The target was a bacterial DUF465 domain-containing protein. Its site combined a largely hydrophobic helical surface with loops from both ends of the chain.

Target sequence: MSSDIDLRDPDWLLRRIHKFRQEVQHVEREYLELRTLLRDAEAALRAEPEDGEMRVRVHYLKGRMEDLERRHPWLVSGKAPEIAFWAPPAG

Starting minibinder, 91 residues: SEEEEEEEAAKQLARILQKYVDKLFEAISSGDEKKIPEILEEFKEEVLKVLRKHESPKLHYQLIAILDKSPMFGPIVERIREELEELERRQ

At the start, binder helix 1 ran from target I5 and L7, past W12 and R16, to F20 and F85. Binder helix 3 and the loop after it covered target P10, D11 and the stretch from A84 to P88. All structures and binding outcomes here were computed rather than measured.

## Design 1: S30A

According to the prediction, S30A made the binder worse at holding the target. Both side chains, on helix 1, only grazed target P73. Farther away, binder S70 lost its hydrogen bond to the target F85 backbone, and binder P71 left target A87 and P88. The local contacts did not explain why.

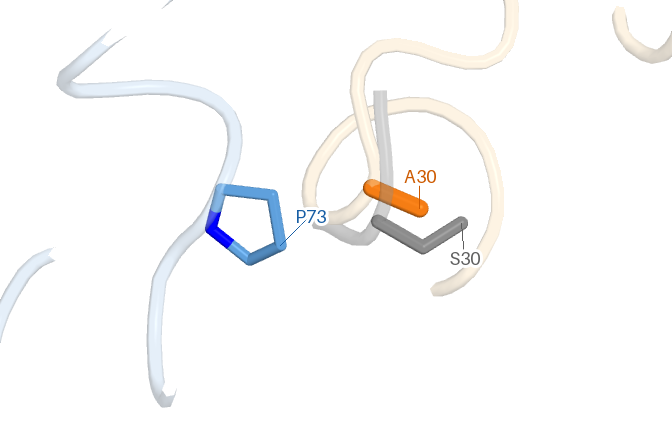
S30A beside target P73, with the old side chain gray, the new one orange and target residues blue. The close-ups each come from a single predicted structure, whose polar contacts are dashed; the discussion ignores those that don't recur across predictions.

## Design 2: D68E

Given D68E, the variant was expected to bind far less well than the current lead, still the starting design. Binder D68, on helix 3, had no stable target contact, yet lengthening it by a methylene left no reliably placed complex. The contacts offered no reason.

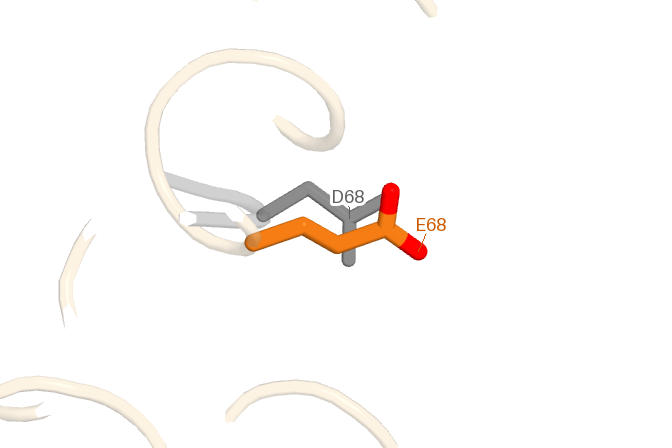
D68E, with no target residue near enough to draw.

## Design 3: D22K, I28M, L67A

Owing to D22K, I28M and L67A, the modelled complex weakened sharply, and its arrangement became uncertain. Binder D22 had formed a salt bridge with target R16, so lysine plausibly introduced repulsion. However, binder I28 had sat against target F20, P81, A84 and F85, and binder L67 had brushed target L13, so the blame could not be assigned.

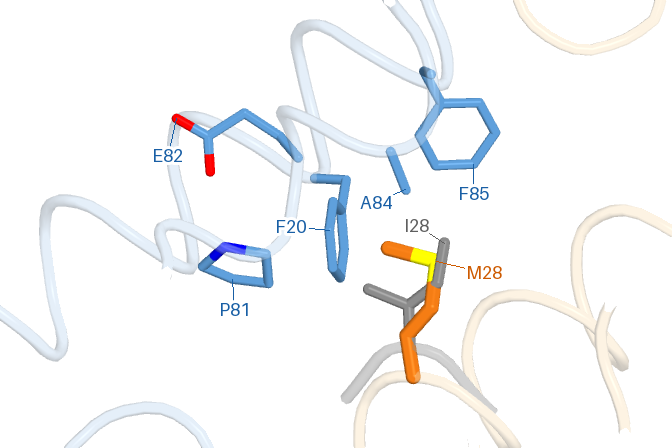
I28M, overlaid on the earlier pose, with target F20, P81, E82, A84 and F85.

## Design 4: F25M, L63F, A65I

Put simply, F25M, L63F and A65I were predicted to make the binder stick much less tightly. Binder F25 had rested on target R16, I17, F20 and F85, while L63 and A65 on helix 3 skimmed target L7 and P10, respectively. Extra bulk may have crowded helix 3, but there was no trustworthy complex to inspect.

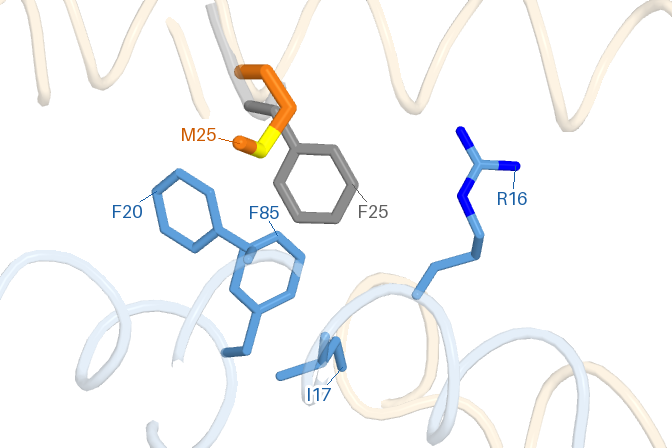
F25M, placed on the earlier pose, with target R16, I17, F20 and F85.

## Design 5: I28V

I28V, applied to the starting binder, yielded a tighter predicted binder. One carbon smaller, valine on helix 1 kept target F20, P81 and F85 and gave up A84. A compact branched side chain perhaps fitted more comfortably against those rings. This became the current lead.

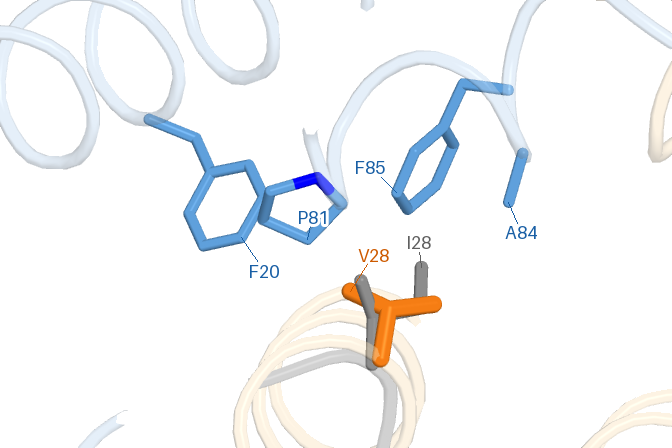
I28V against target F20, P81, A84 and F85.

## Design 6: P71M

My reading of the prediction was that P71M greatly weakened binding. The binder's loop proline had lain against target W86, A87 and P88, whereas methionine found no lasting contact. The backbone hydrogen bond from binder M72 to target A87 also went, suggesting that proline's rigid ring had both supplied packing and shaped the loop.

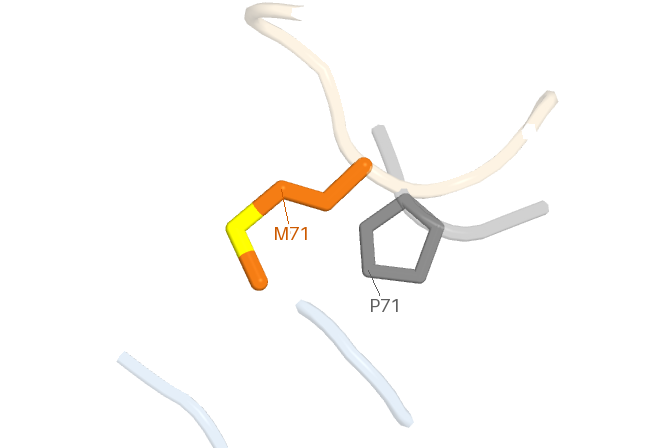
P71M, with the old binder overlaid on the new pose and no target residue near enough to draw.

## Design 7: D22E

The prediction had D22E making the binder far worse at holding the target. The longer acid kept the salt bridge to target R16, but other contacts shifted. Binder K69 and S70 gained packing while losing their hydrogen bonds to the backbones of target P10 and F85. In this background, the extra reach may have nudged the binder out of register.

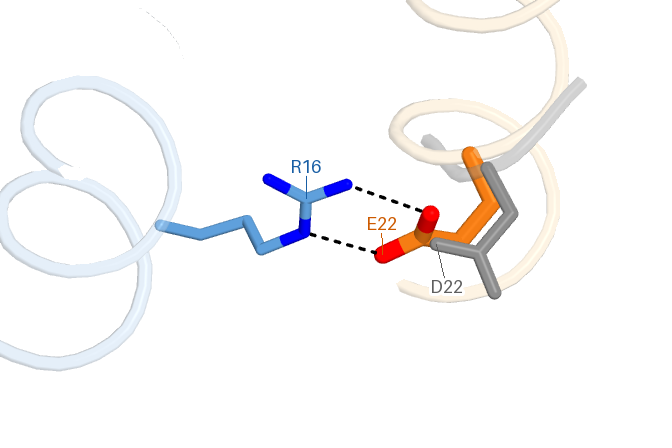
D22E beside target R16.

## Design 8: P71W

With P71W, the variant was expected to fall short of the current lead in binding. For all its size, tryptophan only brushed target F85 and W86. Binder M72 again lost its backbone bond to target A87, and binder P75 left target P89, suggesting that loop shape mattered more than hydrophobic area.

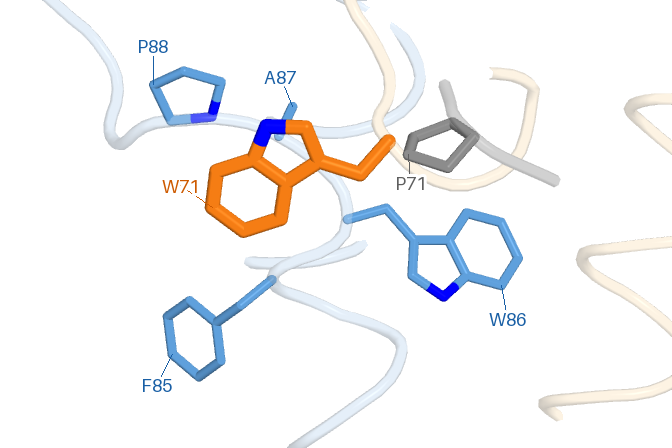
P71W with target F85, W86, A87 and P88.

## Design 9: V21L, L24M, P71D

Under V21L, L24M and P71D, the computed complex weakened greatly and had no dependable geometry. Binder V21 had touched target W12 and L13, and binder L24 had touched target F85. Losing the loop proline was a likely contributor, as both single replacements had fared poorly, but the helix 1 edits could also have hurt.

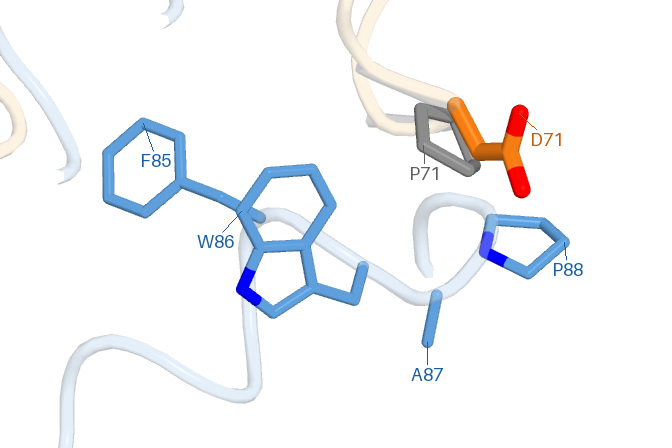
P71D, superposed on the earlier pose, with target F85, W86, A87 and P88.

## Design 10: Q18F, L24I, F25N

In short, Q18F, L24I and F25N made the modelled binder stick far less tightly, with no convincing placement. In the current lead, Q18 hardly reached target W12, while L24 and F25 both met target F85. I suspected the small, polar asparagine, a poor partner for target I17, F20 and F85, though it was not tested alone.

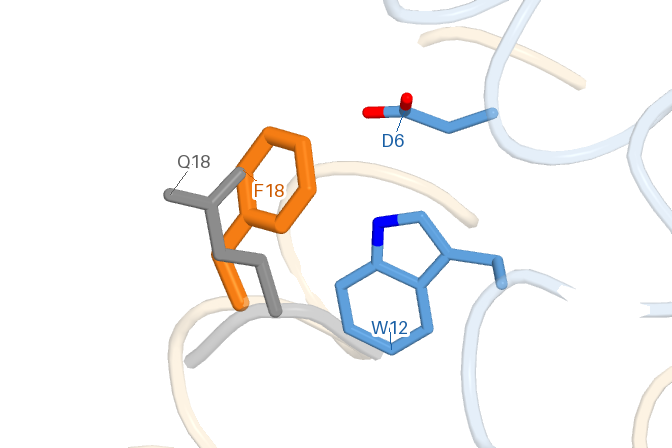
Q18F, set onto the earlier pose, with target D6 and W12.

## Design 11: S29R, L59E, L67Y

Introducing S29R, L59E and L67Y yielded a much looser predicted binder that could not be positioned reliably. All three original residues had made only glancing contact: binder S29 around target F20, R71 and W74, and binder L59 and L67 with target L7 and L13. Arginine may have fitted poorly, or replacing the leucines may have disturbed helix 3.

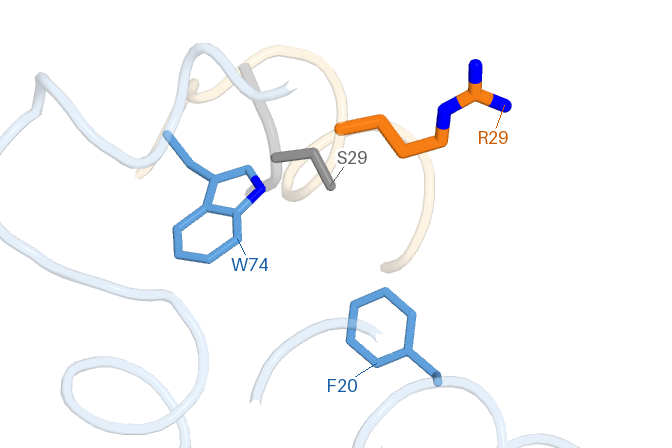
S29R near target F20 and W74.

## Design 12: Q18K, D22E, F25M

I took from the prediction that Q18K, D22E and F25M strengthened binding. Binder K18 now lay against target I5, E22 retained the salt bridge to target R16, and flexible M25 covered the same residues as phenylalanine had. D22E had hurt alone and F25M had been in a losing combination, so these helix 1 neighbours probably accommodated one another. All three joined V28 in the current lead.

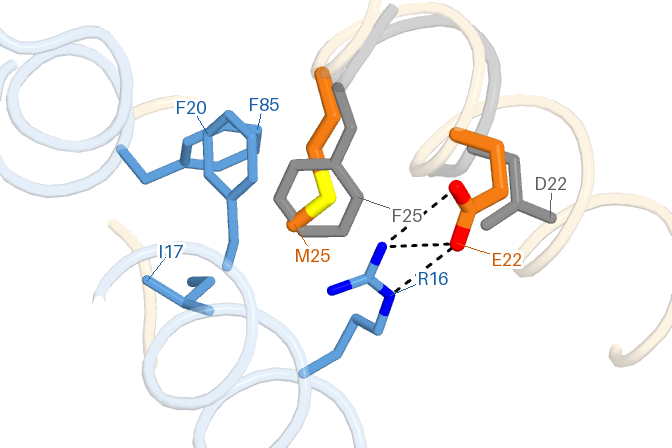
F25M and D22E with target R16, I17, F20 and F85.

## Design 13: P37A

By the prediction, P37A left the binder no better or worse at holding the target. Neither residue at this helix 2 position made a persistent target contact. Binder K18 picked up target S3 and binder V28 picked up target A84, without evident benefit, and the edit was not kept.

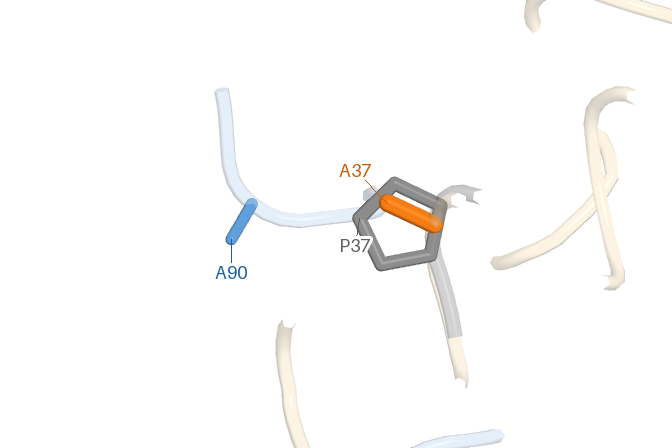
P37A near target A90.

## Design 14: L24T, S29M, F43M

Given L24T, S29M and F43M, the variant was expected to surpass the current lead in binding. Where serine had scarcely reached, binder M29 nestled against target F20, E23, V24, H72 and W74, and its backbone hydrogen-bonded to the last two. Binder T24 still met target F85, position 43 on helix 2 stayed out of contact, and binder L17 lost target W12. M29 seemed the likeliest source of the gain, though it was not isolated. All three edits were carried forward.

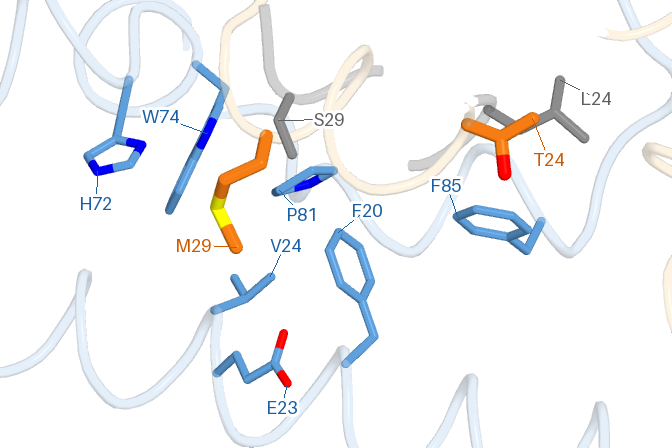
S29M and L24T with target F20, E23, V24, H72, W74, P81 and F85.

## Design 15: M29S, K69L, P71A

Owing to M29S, K69L and P71A, the predicted complex weakened severely, leaving no clear binding mode. The edits removed the newly placed methionine, the loop proline and the lysine that had bonded to target D11 and the P10 backbone. Leucine could supply neither polar interaction, but any of the three losses might have mattered.

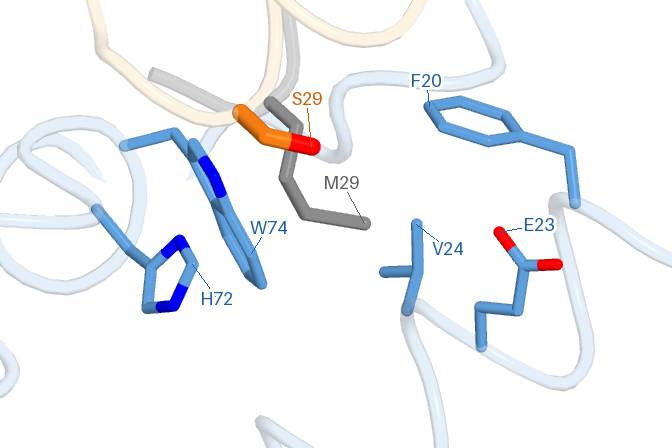
M29S, overlaid on the earlier pose, with target F20, E23, V24, H72 and W74.

## Design 16: A14R, M29F, F73W

Put plainly, A14R, M29F and F73W were computed to make the binder stick much less tightly. Binder R14 added a hydrogen bond to the target I5 backbone, and binder W73 kept target L13 and F85. But binder F29 held only target F20 and V24, losing the bonds to H72 and W74. Perhaps a rigid ring could not follow methionine's path, although the other enlargements may have contributed.

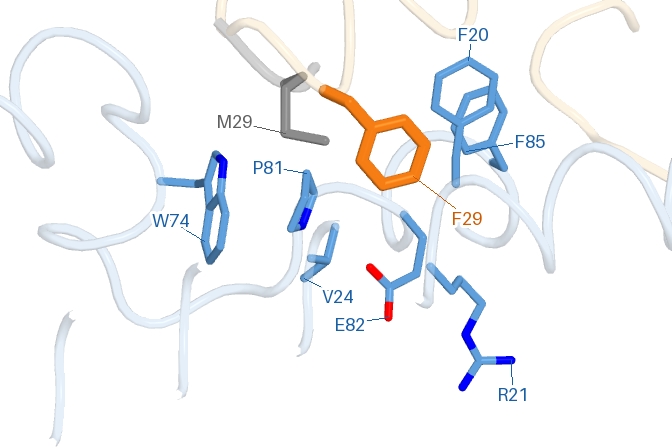
M29F with target F20, R21, V24, W74, P81, E82 and F85.

## Design 17: M29Q, K69S, M72I

Applied to the current lead, M29Q, K69S and M72I yielded a far looser predicted binder with no credible docking. Glutamine put a polar amide where methionine had met target F20 and V24, and serine could not form a salt bridge with target D11. Branched isoleucine might also have distorted the binder loop beside target A84, F85 and A87. These effects could not be separated.

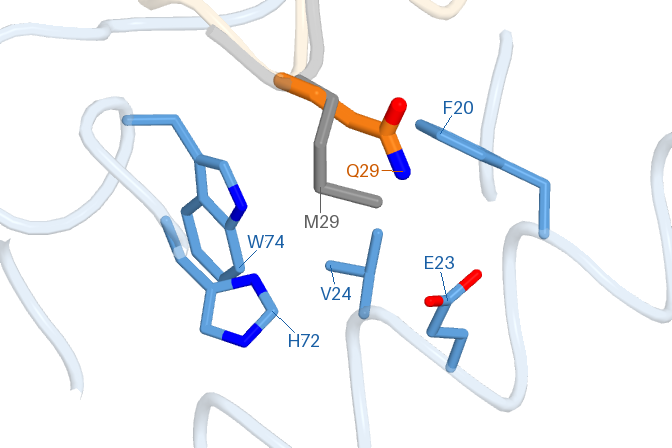
M29Q with target F20, E23, V24, H72 and W74.

## Design 18: A14E, K18Q, L40F

My expectation from the model was that A14E, K18Q and L40F greatly weakened binding. Binder E14 gained a hydrogen bond to the target L7 backbone but sat near the like charge of target D6, and binder Q18 gave up lysine's salt bridge to target D4. Binder F40 lost leucine's contact with target P89, and binder M29 withdrew from target E23 and H72. A more negative helix facing an acidic loop was plausibly part of the cost.

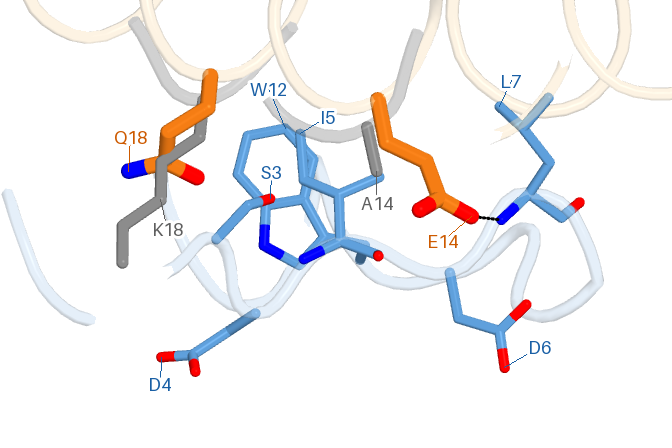
A14E and K18Q with target S3, D4, I5, D6, L7 and W12.

## What the predictions favored

Design 14 was the best overall, predicted to bind far better than the start and with a confidently modelled interface. It carried Q18K, D22E, L24T, F25M, I28V, S29M and F43M.

Final sequence: SEEEEEEEAAKQLARILKKYVEKTMEAVMSGDEKKIPEILEEMKEEVLKVLRKHESPKLHYQLIAILDKSPMFGPIVERIREELEELERRQ

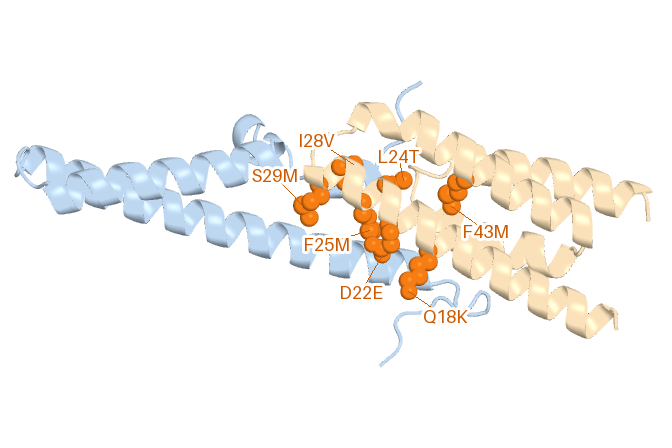
The final complex, with the target pale blue, the binder pale orange and side chains that differ from the start as orange spheres.

The predictions favored compact or flexible hydrophobic side chains on helix 1 around target F20: valine at binder position 28 and, within the combinations tried, methionine at 25 and 29. Binder L13, A14, L17 and I66 covered target I5 and L7. Complementary charges bordered this packing, with binder K18 facing target D4, an acid at binder position 22 facing target R16, and binder K69 facing target D11. In the binder loop, proline was preferred at 71, against target W86 to P88, with its neighbours S70 and M72 hydrogen-bonding to the target backbone.

The clearest things to avoid were replacing binder P71 and making S30A, D68E or D22E on their own. Less certainly, because they came with other edits, the predictions disfavored a positive charge at binder position 22, an acid at 14, a small polar residue at 25, an aromatic or polar replacement for M29, and loss of the lysines at 18 and 69.